# Mutating a helical minibinder against a PepSY-like protein

The target is a beta-lactamase-inhibitor-like, PepSY-like domain-containing protein from a Chitinophagaceae bacterium, possibly just one domain of it. The site is a face of strands and adjoining loops, mixing aromatic, aliphatic and charged side chains.

Target sequence: MATVALTVSAFAADVNKVSYRAIKHFTAEFKAAENVKWEVKEQFTRARFMYDGIPMEIYYSTDGELIGTSRLVQFESLPTRALVSLKERYKGYDFAEVIYFEHAQEGTHFYITAIKDGIKKVLKVDTEGSVSVFTKY

Starting binder, 68 residues: MEEIRFWLDAFSRVLRAINGSNRSDPWALELTYLTFLAIMRFRGGLSDEELEELEDELEKLFKRFLEQ

Computed backbone of the complex, before any changes:
């Protein structure tokens, strides 16, 4: 078992279990995708891949319906209102990478981990720039 | 190990809050689960083995909330 074989064996087995509906949608939408790695979980099927140098993830239901996609975006990609709100409400916090998540049913949100003095909060930002605390709920 | 425990605790708290708020719609739990998976994967700081362990535990917690 070579190092490559260890990483490939899990992905190769999973791709054979992926819904045809999911593969068909993925292949049509992401023709230029590279390093595609499929995982079939009990609750969903996920593909991890590179698209034009950007790491992305896409999630399908077990029936092959699109659930959503996620990727990193730059902090400056946040709506202007959110950038202002973060500066005012979270002074002194460090911010981790911004996660852009498109959910087929619930729409698009940004998720940011805000860190101060070792305390972490995950913030949720909608496309209109409203900021709320996701992990406090 | 401490990082894994932190994220599992955070996930459990959010799921309990959603389940108890009467604001739950069928997508709230799913969105929360997939959002945590995305955050873990992109933020770094965990090995591939630690990420797999964490995702397995998140899945177990999520299933419990679905089966209430």

The binder had three helices, with helix 2 supplying most of the contacts. Nothing was measured experimentally; all structures and binding effects are computational predictions. Each candidate was made from the best design so far and compared with it.

## Phe42 to Glu

The predicted consequence of Phe42 to Glu, in helix 2, was weaker binding. The ring had lain against target residues including Glu57, Leu72 and Ile99. The mutant could not be placed reliably, but a carboxylate probably suits this partly greasy, partly acidic patch poorly.

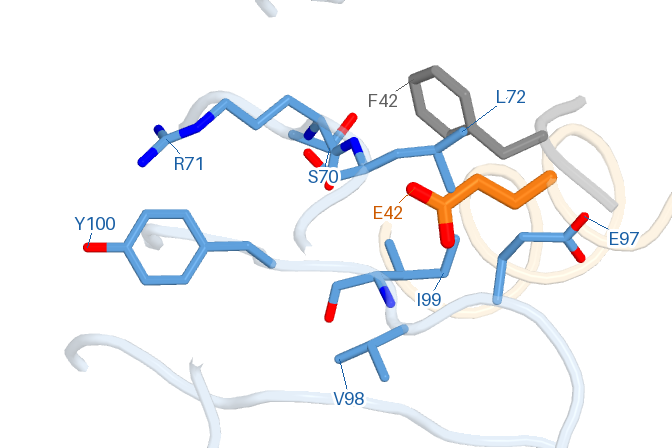
Phe42 to Glu overlaid on the earlier pose, with the old side chain gray, the new one orange and target residues, including Leu72, Glu97 and Ile99, blue. The close-ups each come from a single predicted structure, whose polar contacts are dashed; a bond that most other predictions lack is treated as absent in the text.

## Ala38 to Arg and Arg41 to Phe

Mutating Ala38 to Arg and Arg41 to Phe would probably compromise binding. In helix 2, Ala38 had touched the target's Phe101, while Arg41 lay against its Glu57, near its Arg46 and Arg48. No trustworthy pose emerged, so neither mutation could be blamed individually.

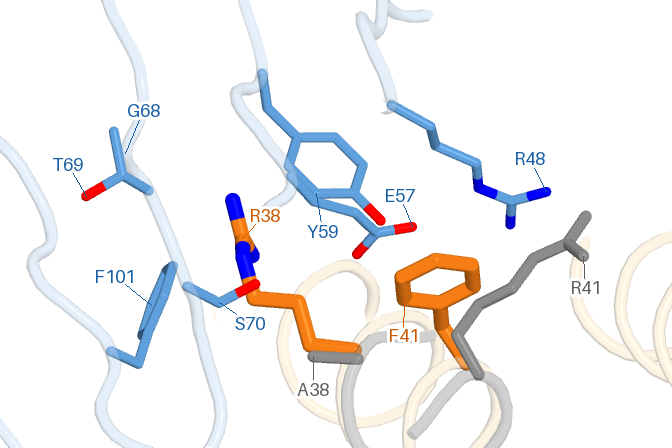
Ala38 to Arg and Arg41 to Phe, with target Arg48, Glu57 and Phe101.

## Ala17 to Trp

Ala17 to Trp, in helix 1, was predicted to bind about as well as its parent. The indole reached the target's Tyr137, where alanine had no steady partner, but helix 2 lost contacts with target Ile67 and Phe101. The starting design stayed.

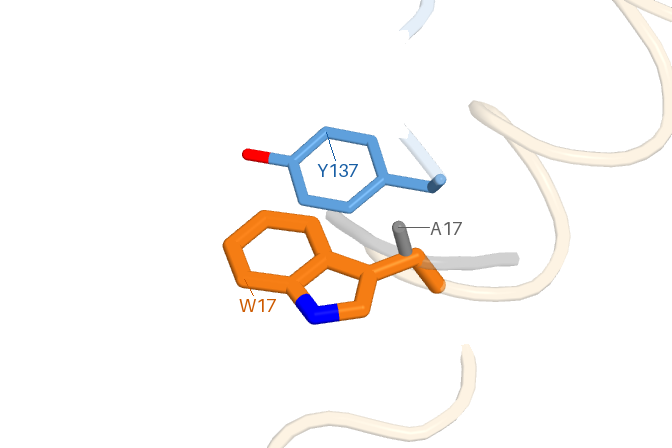
Ala17 to Trp, with target Tyr137.

## Trp27 to Phe

The Trp27 to Phe variant showed improved binding in the model and was carried forward. Early in helix 2, tryptophan had covered the target's His103, Gln105 and Glu106; phenylalanine kept only Glu106. The binder's Asp25 also moved away from that glutamate, perhaps easing repulsion, though the contacts do not clearly explain the gain.

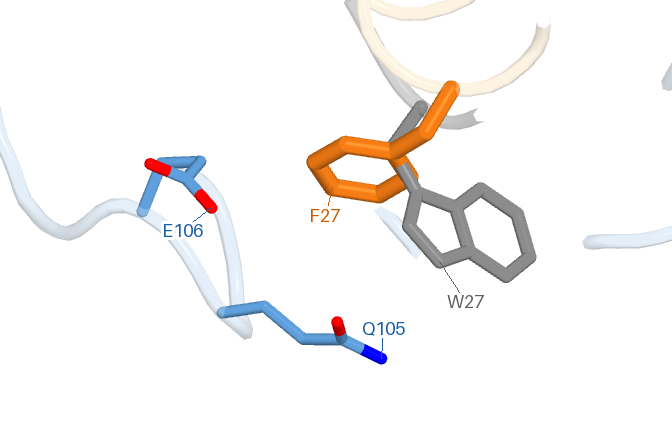
Trp27 to Phe, with the old binder overlaid on the new pose, beside target Gln105 and Glu106.

## Arg13 to Lys and Ile39 to Leu

For Arg13 to Lys with Ile39 to Leu, the computed verdict was strongly unfavorable. In helix 1, lysine lost the arginine's contact with target Tyr137. In helix 2, leucine kept target Tyr111 but exchanged Phe134 for Ile99 and Val122. Both mutations preserved chemical class, so shape may have mattered at either position.

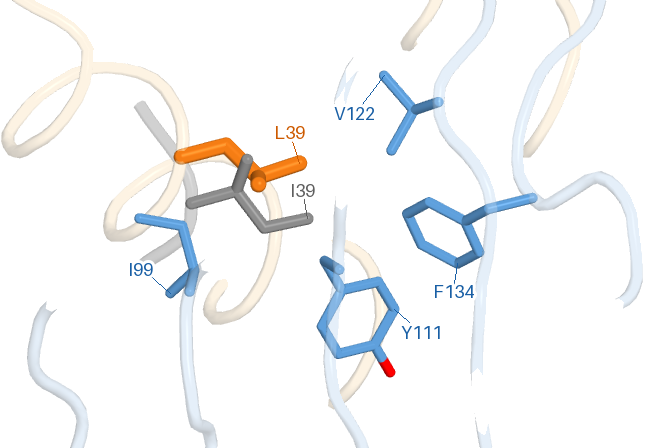
Ile39 to Leu, with target Ile99, Tyr111, Val122 and Phe134.

## Trp7 to Arg

With Trp7 to Arg, predicted binding went up, and the mutation was kept. Tryptophan had rested on the target's Val122, whereas arginine lay against its Tyr137. The binder's Phe6 and Ala10 also reached that ring, and Ala10 gained a backbone hydrogen bond to target Thr135. Helix 1 seems to have settled better along the target's last strand.

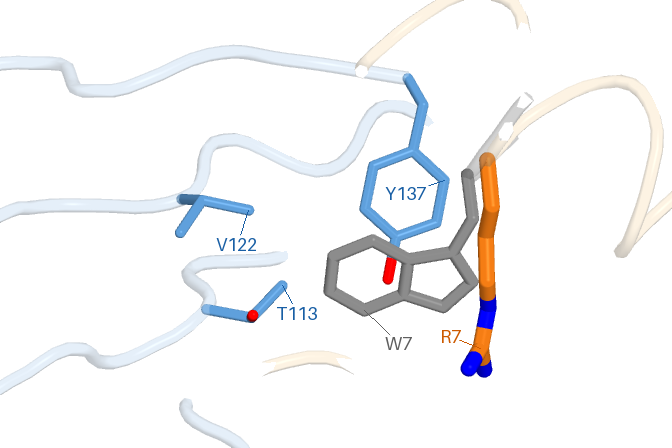
Trp7 to Arg, with target Thr113, Val122 and Tyr137.

## Tyr33 to Phe and Phe42 to Ala

Tyr33 to Phe with Phe42 to Ala strengthened predicted binding, and both were retained. Residue 33, now without its hydroxyl, still met the target's Phe44. Alanine gave up the ring's broad footprint, including target Glu57, Ser70 and Leu72, and touched Ile99. A small side chain may let helix 2 sit more comfortably, but the credit belongs to the pair.

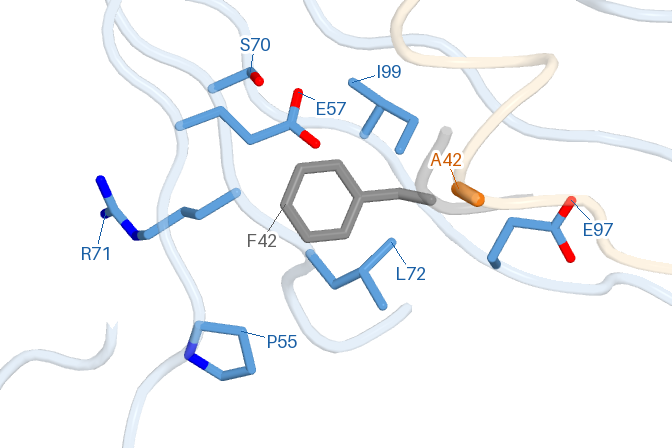
Phe42 to Ala, with target Glu57, Ser70, Leu72 and Ile99.

## Phe6 to Arg

Changing Phe6 to Arg would probably improve binding, and this candidate became the best design so far. Phenylalanine had by now only grazed the target's Tyr137, while arginine packed against it. Its long side chain and flat cationic tip are plausibly a good match for an aromatic ring.

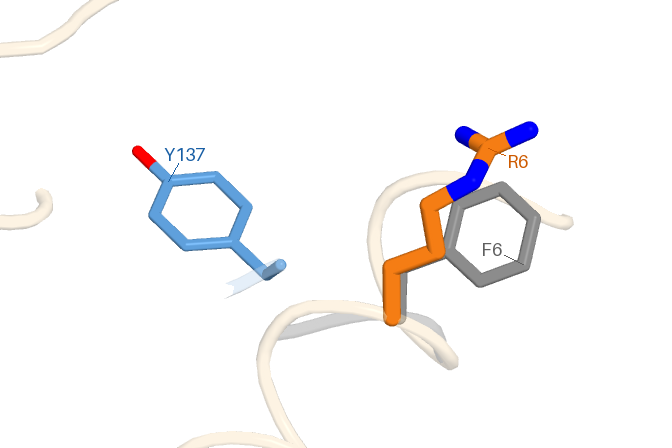
Phe6 to Arg, with target Tyr137.

## Val14 to Thr

Val14 to Thr, in helix 1, was a weaker binder by prediction. Threonine kept valine's contacts with target Phe134 and Thr135 and added a hydrogen bond to the latter. However, the hydrogen bonds from binder Ala10 to Thr135 and from binder Glu30 to target His103 disappeared. A nonpolar side chain seems to suit this spot better.

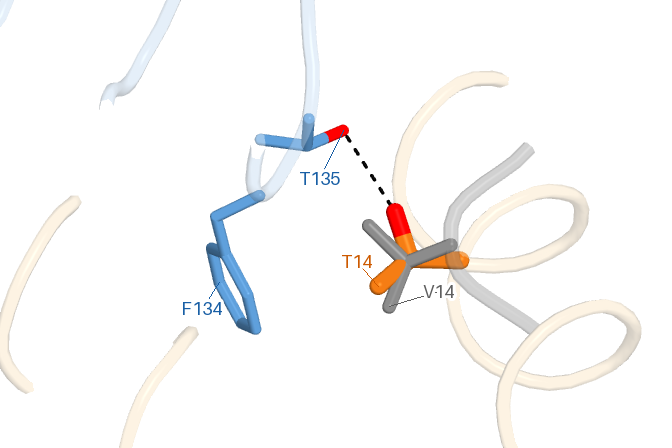
Val14 to Thr, with target Phe134 and Thr135.

## Gly45 to Glu

The Gly45 to Glu variant showed sharply reduced binding in the model. This loop glycine had no steady partner; glutamate formed a salt bridge with target Lys120 and a hydrogen bond to Tyr137. Yet the binder's Ala10 and Arg43 lost their packing on that tyrosine. The loop may also need glycine's backbone freedom.

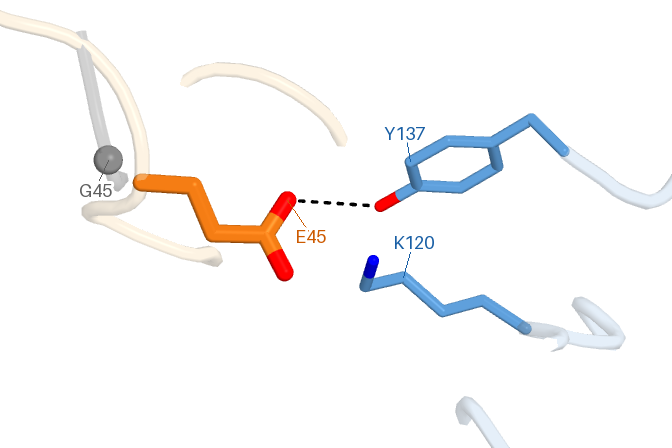
Gly45 to Glu, with target Lys120 and Tyr137.

## Glu30 to Gln and Leu31 to His

Glu30 to Gln with Leu31 to His, both in helix 2, was computed to be very unfavorable. Glutamine stayed on target Ile67 but lost the hydrogen bond to His103. Leucine had nestled among target Phe101, His103, Glu106 and His109; histidine no longer reached His109. Either change could have loosened this end of the helix.

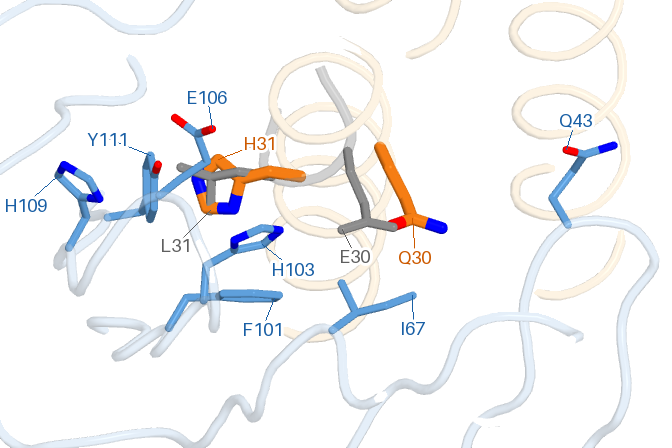
Glu30 to Gln and Leu31 to His, with target Ile67, Phe101, His103 and His109.

## Leu31 to His and Glu52 to Asp

With Leu31 to His and Glu52 to Asp, predicted binding fell steeply. Histidine again lost target His109. In helix 3, Glu52 had made no steady contact, whereas aspartate sat near the target's Glu39, possibly adding repulsion.

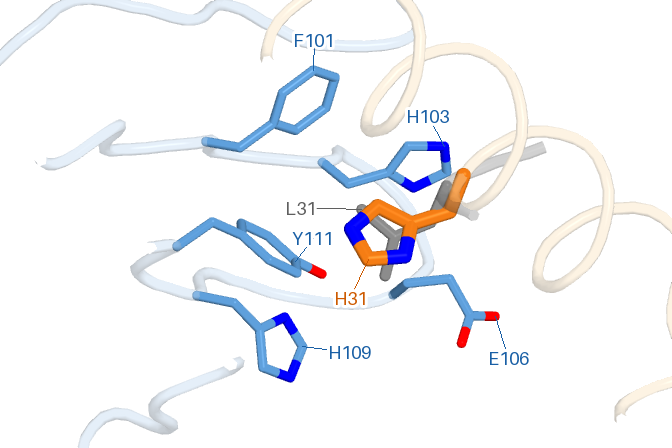
Leu31 to His, with target Phe101, His103, Glu106 and His109.

## Ala38 to Arg and Arg43 to Ser

The expected result of Ala38 to Arg with Arg43 to Ser was weaker binding. Where alanine had only brushed the target, Arg38 made a salt bridge to its Glu57 and a hydrogen bond to its Ser70. Further along helix 2, serine hydrogen-bonded to target Tyr137 but gave up Arg43's salt bridge to Glu97. The new polar contacts apparently did not cover the losses.

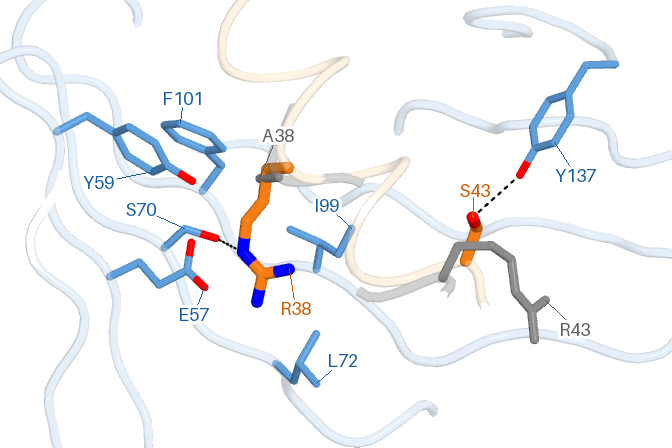
Ala38 to Arg and Arg43 to Ser, with target Glu57, Ser70 and Tyr137.

## Leu31 to His

Leu31 to His alone would probably compromise binding severely. This time histidine kept all of leucine's target partners, although binder Phe27 lost target His103 and binder Thr35 lost Phe101. A flat, polar ring presumably fills this niche less well than leucine, which could account for much of the loss in both earlier pairs containing it.

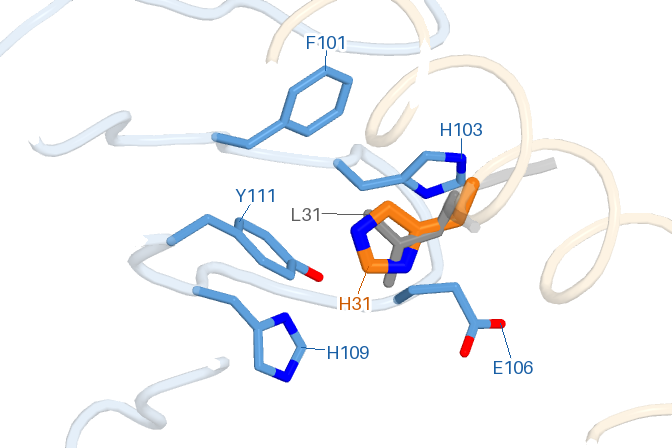
Leu31 to His, with target Phe101, His103, His109 and Tyr111.

## Ala38 to Arg

On its own, Ala38 to Arg was modelled as a weaker binder. Arginine again bonded to target Glu57 and Ser70, but binder Ala10 lost its hold on target Thr135 and Tyr137, and binder Leu31 left His109. A bulky residue under the middle of helix 2 probably disturbs the fit elsewhere.

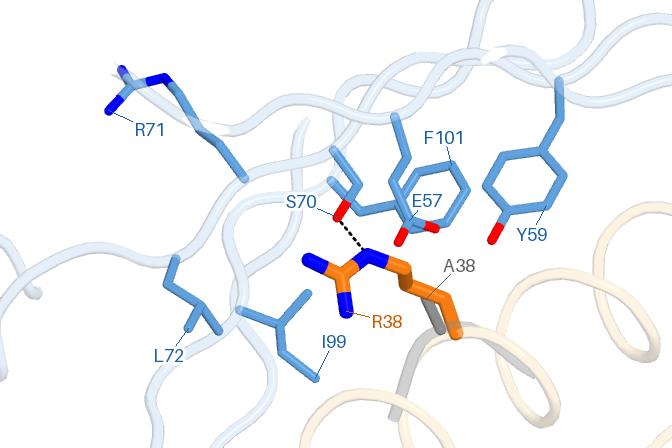
Ala38 to Arg, with target Glu57, Tyr59, Ser70 and Phe101.

## Leu31 to His and Thr35 to Val

The variant combining Leu31 to His and Thr35 to Val showed reduced predicted binding. Histidine lost target His109 but hydrogen-bonded to Tyr111. Valine kept threonine's contacts with target Phe101 and Tyr111 and added Phe134. The loss was milder than with His31 alone, so a nonpolar residue among these rings may have compensated partly.

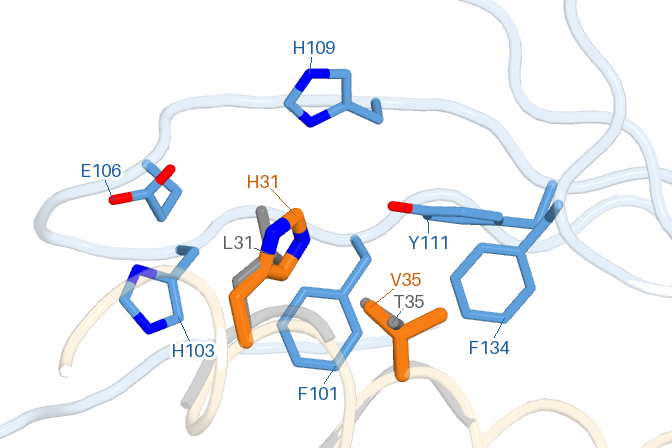
Leu31 to His and Thr35 to Val, with target Phe101, Tyr111 and Phe134.

## Glu55 to Val

The computed effect of Glu55 to Val was strongly unfavorable. From helix 3, the glutamate had formed salt bridges with the target's Lys41 and Arg46, which valine cannot do. The mutant's placement was too uncertain to read contacts from, but losing that charge pairing is a likely cause.

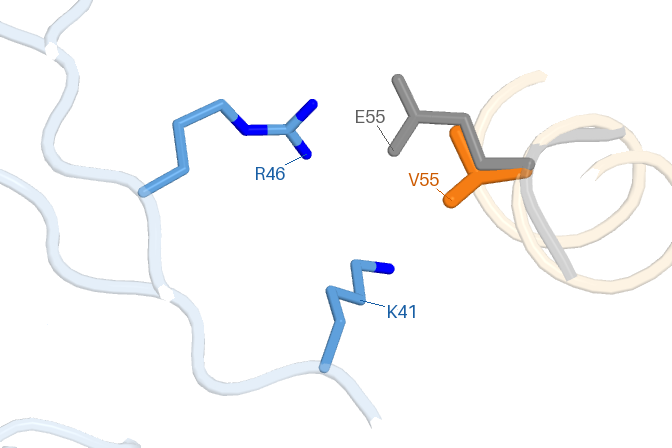
Glu55 to Val overlaid on the earlier pose, with target Lys41 and Arg46.

## Thr32 to Val and Ala38 to Arg

With Thr32 to Val and Ala38 to Arg, predicted binding dropped sharply. Valine touched target Phe134 as threonine had, and arginine again engaged Glu57 and Ser70. Binder Thr35 lost target Phe101, and binder Phe36 lost Phe134. The drop exceeded that of Arg38 alone, suggesting a further cost from valine in this combination.

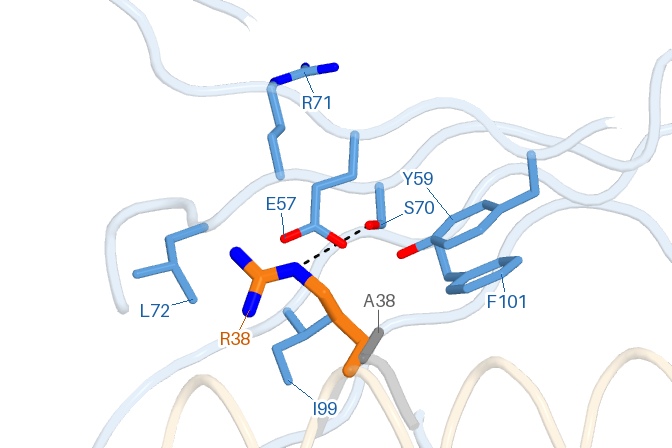
Ala38 to Arg, with target Glu57, Ser70, Ile99 and Phe101.

## Ala42 to Glu

Ala42 to Glu was predicted to weaken binding greatly. Alanine had sat against target Glu97 and Ile99; glutamate left both for Ala96, and the hydrogen bonds to target Thr135 and His103 were lost. As when it replaced Phe42, the carboxylate seemed ill suited to these hydrophobic and acidic neighbors.

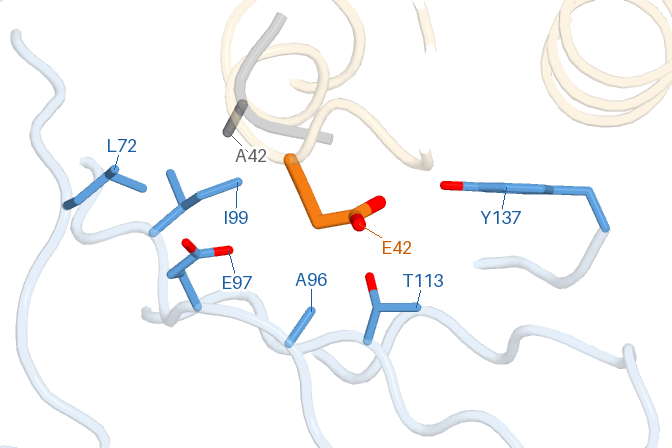
Ala42 to Glu, with target Ala96, Glu97 and Ile99.

## What the target wants from a binder

The best design overall carried Phe6 to Arg, Trp7 to Arg, Trp27 to Phe, Tyr33 to Phe and Phe42 to Ala. It was predicted to bind far better than the starting design, with a confidently modelled interface.

Final binder: MEEIRRRLDAFSRVLRAINGSNRSDPFALELTFLTFLAIMRARGGLSDEELEELEDELEKLFKRFLEQ

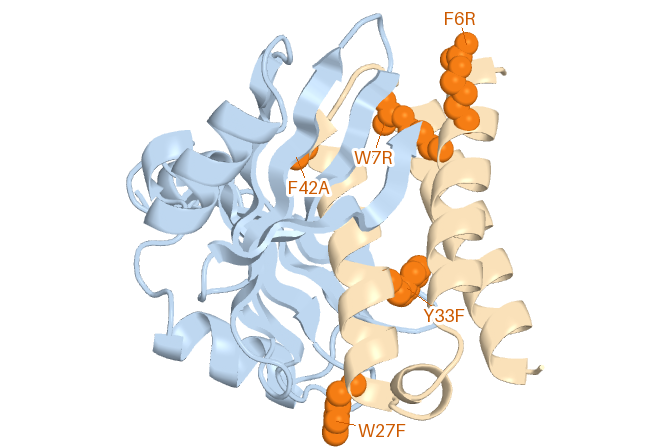
The final complex, with the target pale blue, the binder pale orange and the side chains that differ from the start as orange spheres.

The predictions favor a largely nonpolar helix 2 lying across the strands. Binder Leu31 sits by target Phe101 and His103, Phe27 by the adjoining loop, Phe33, Leu34 and Leu37 against target Phe44, and Ile39 against Tyr111 and Phe134. Alanine suits position 38 and, alongside Phe33, position 42.

In helix 1, they favor arginines at 6 and 7 against target Tyr137, and valine at 14 against Phe134 and Thr135. Around this core, complementary charges appear worth keeping: binder Glu55 with target Lys41 and Arg46, and binder Arg43 with target Glu97.

They argue against histidine at binder position 31, arginine at 38, glutamate at 42 or 45, threonine at 14 and valine at 55. A new hydrogen bond or salt bridge was not enough to improve predicted binding when established contacts were lost along with it.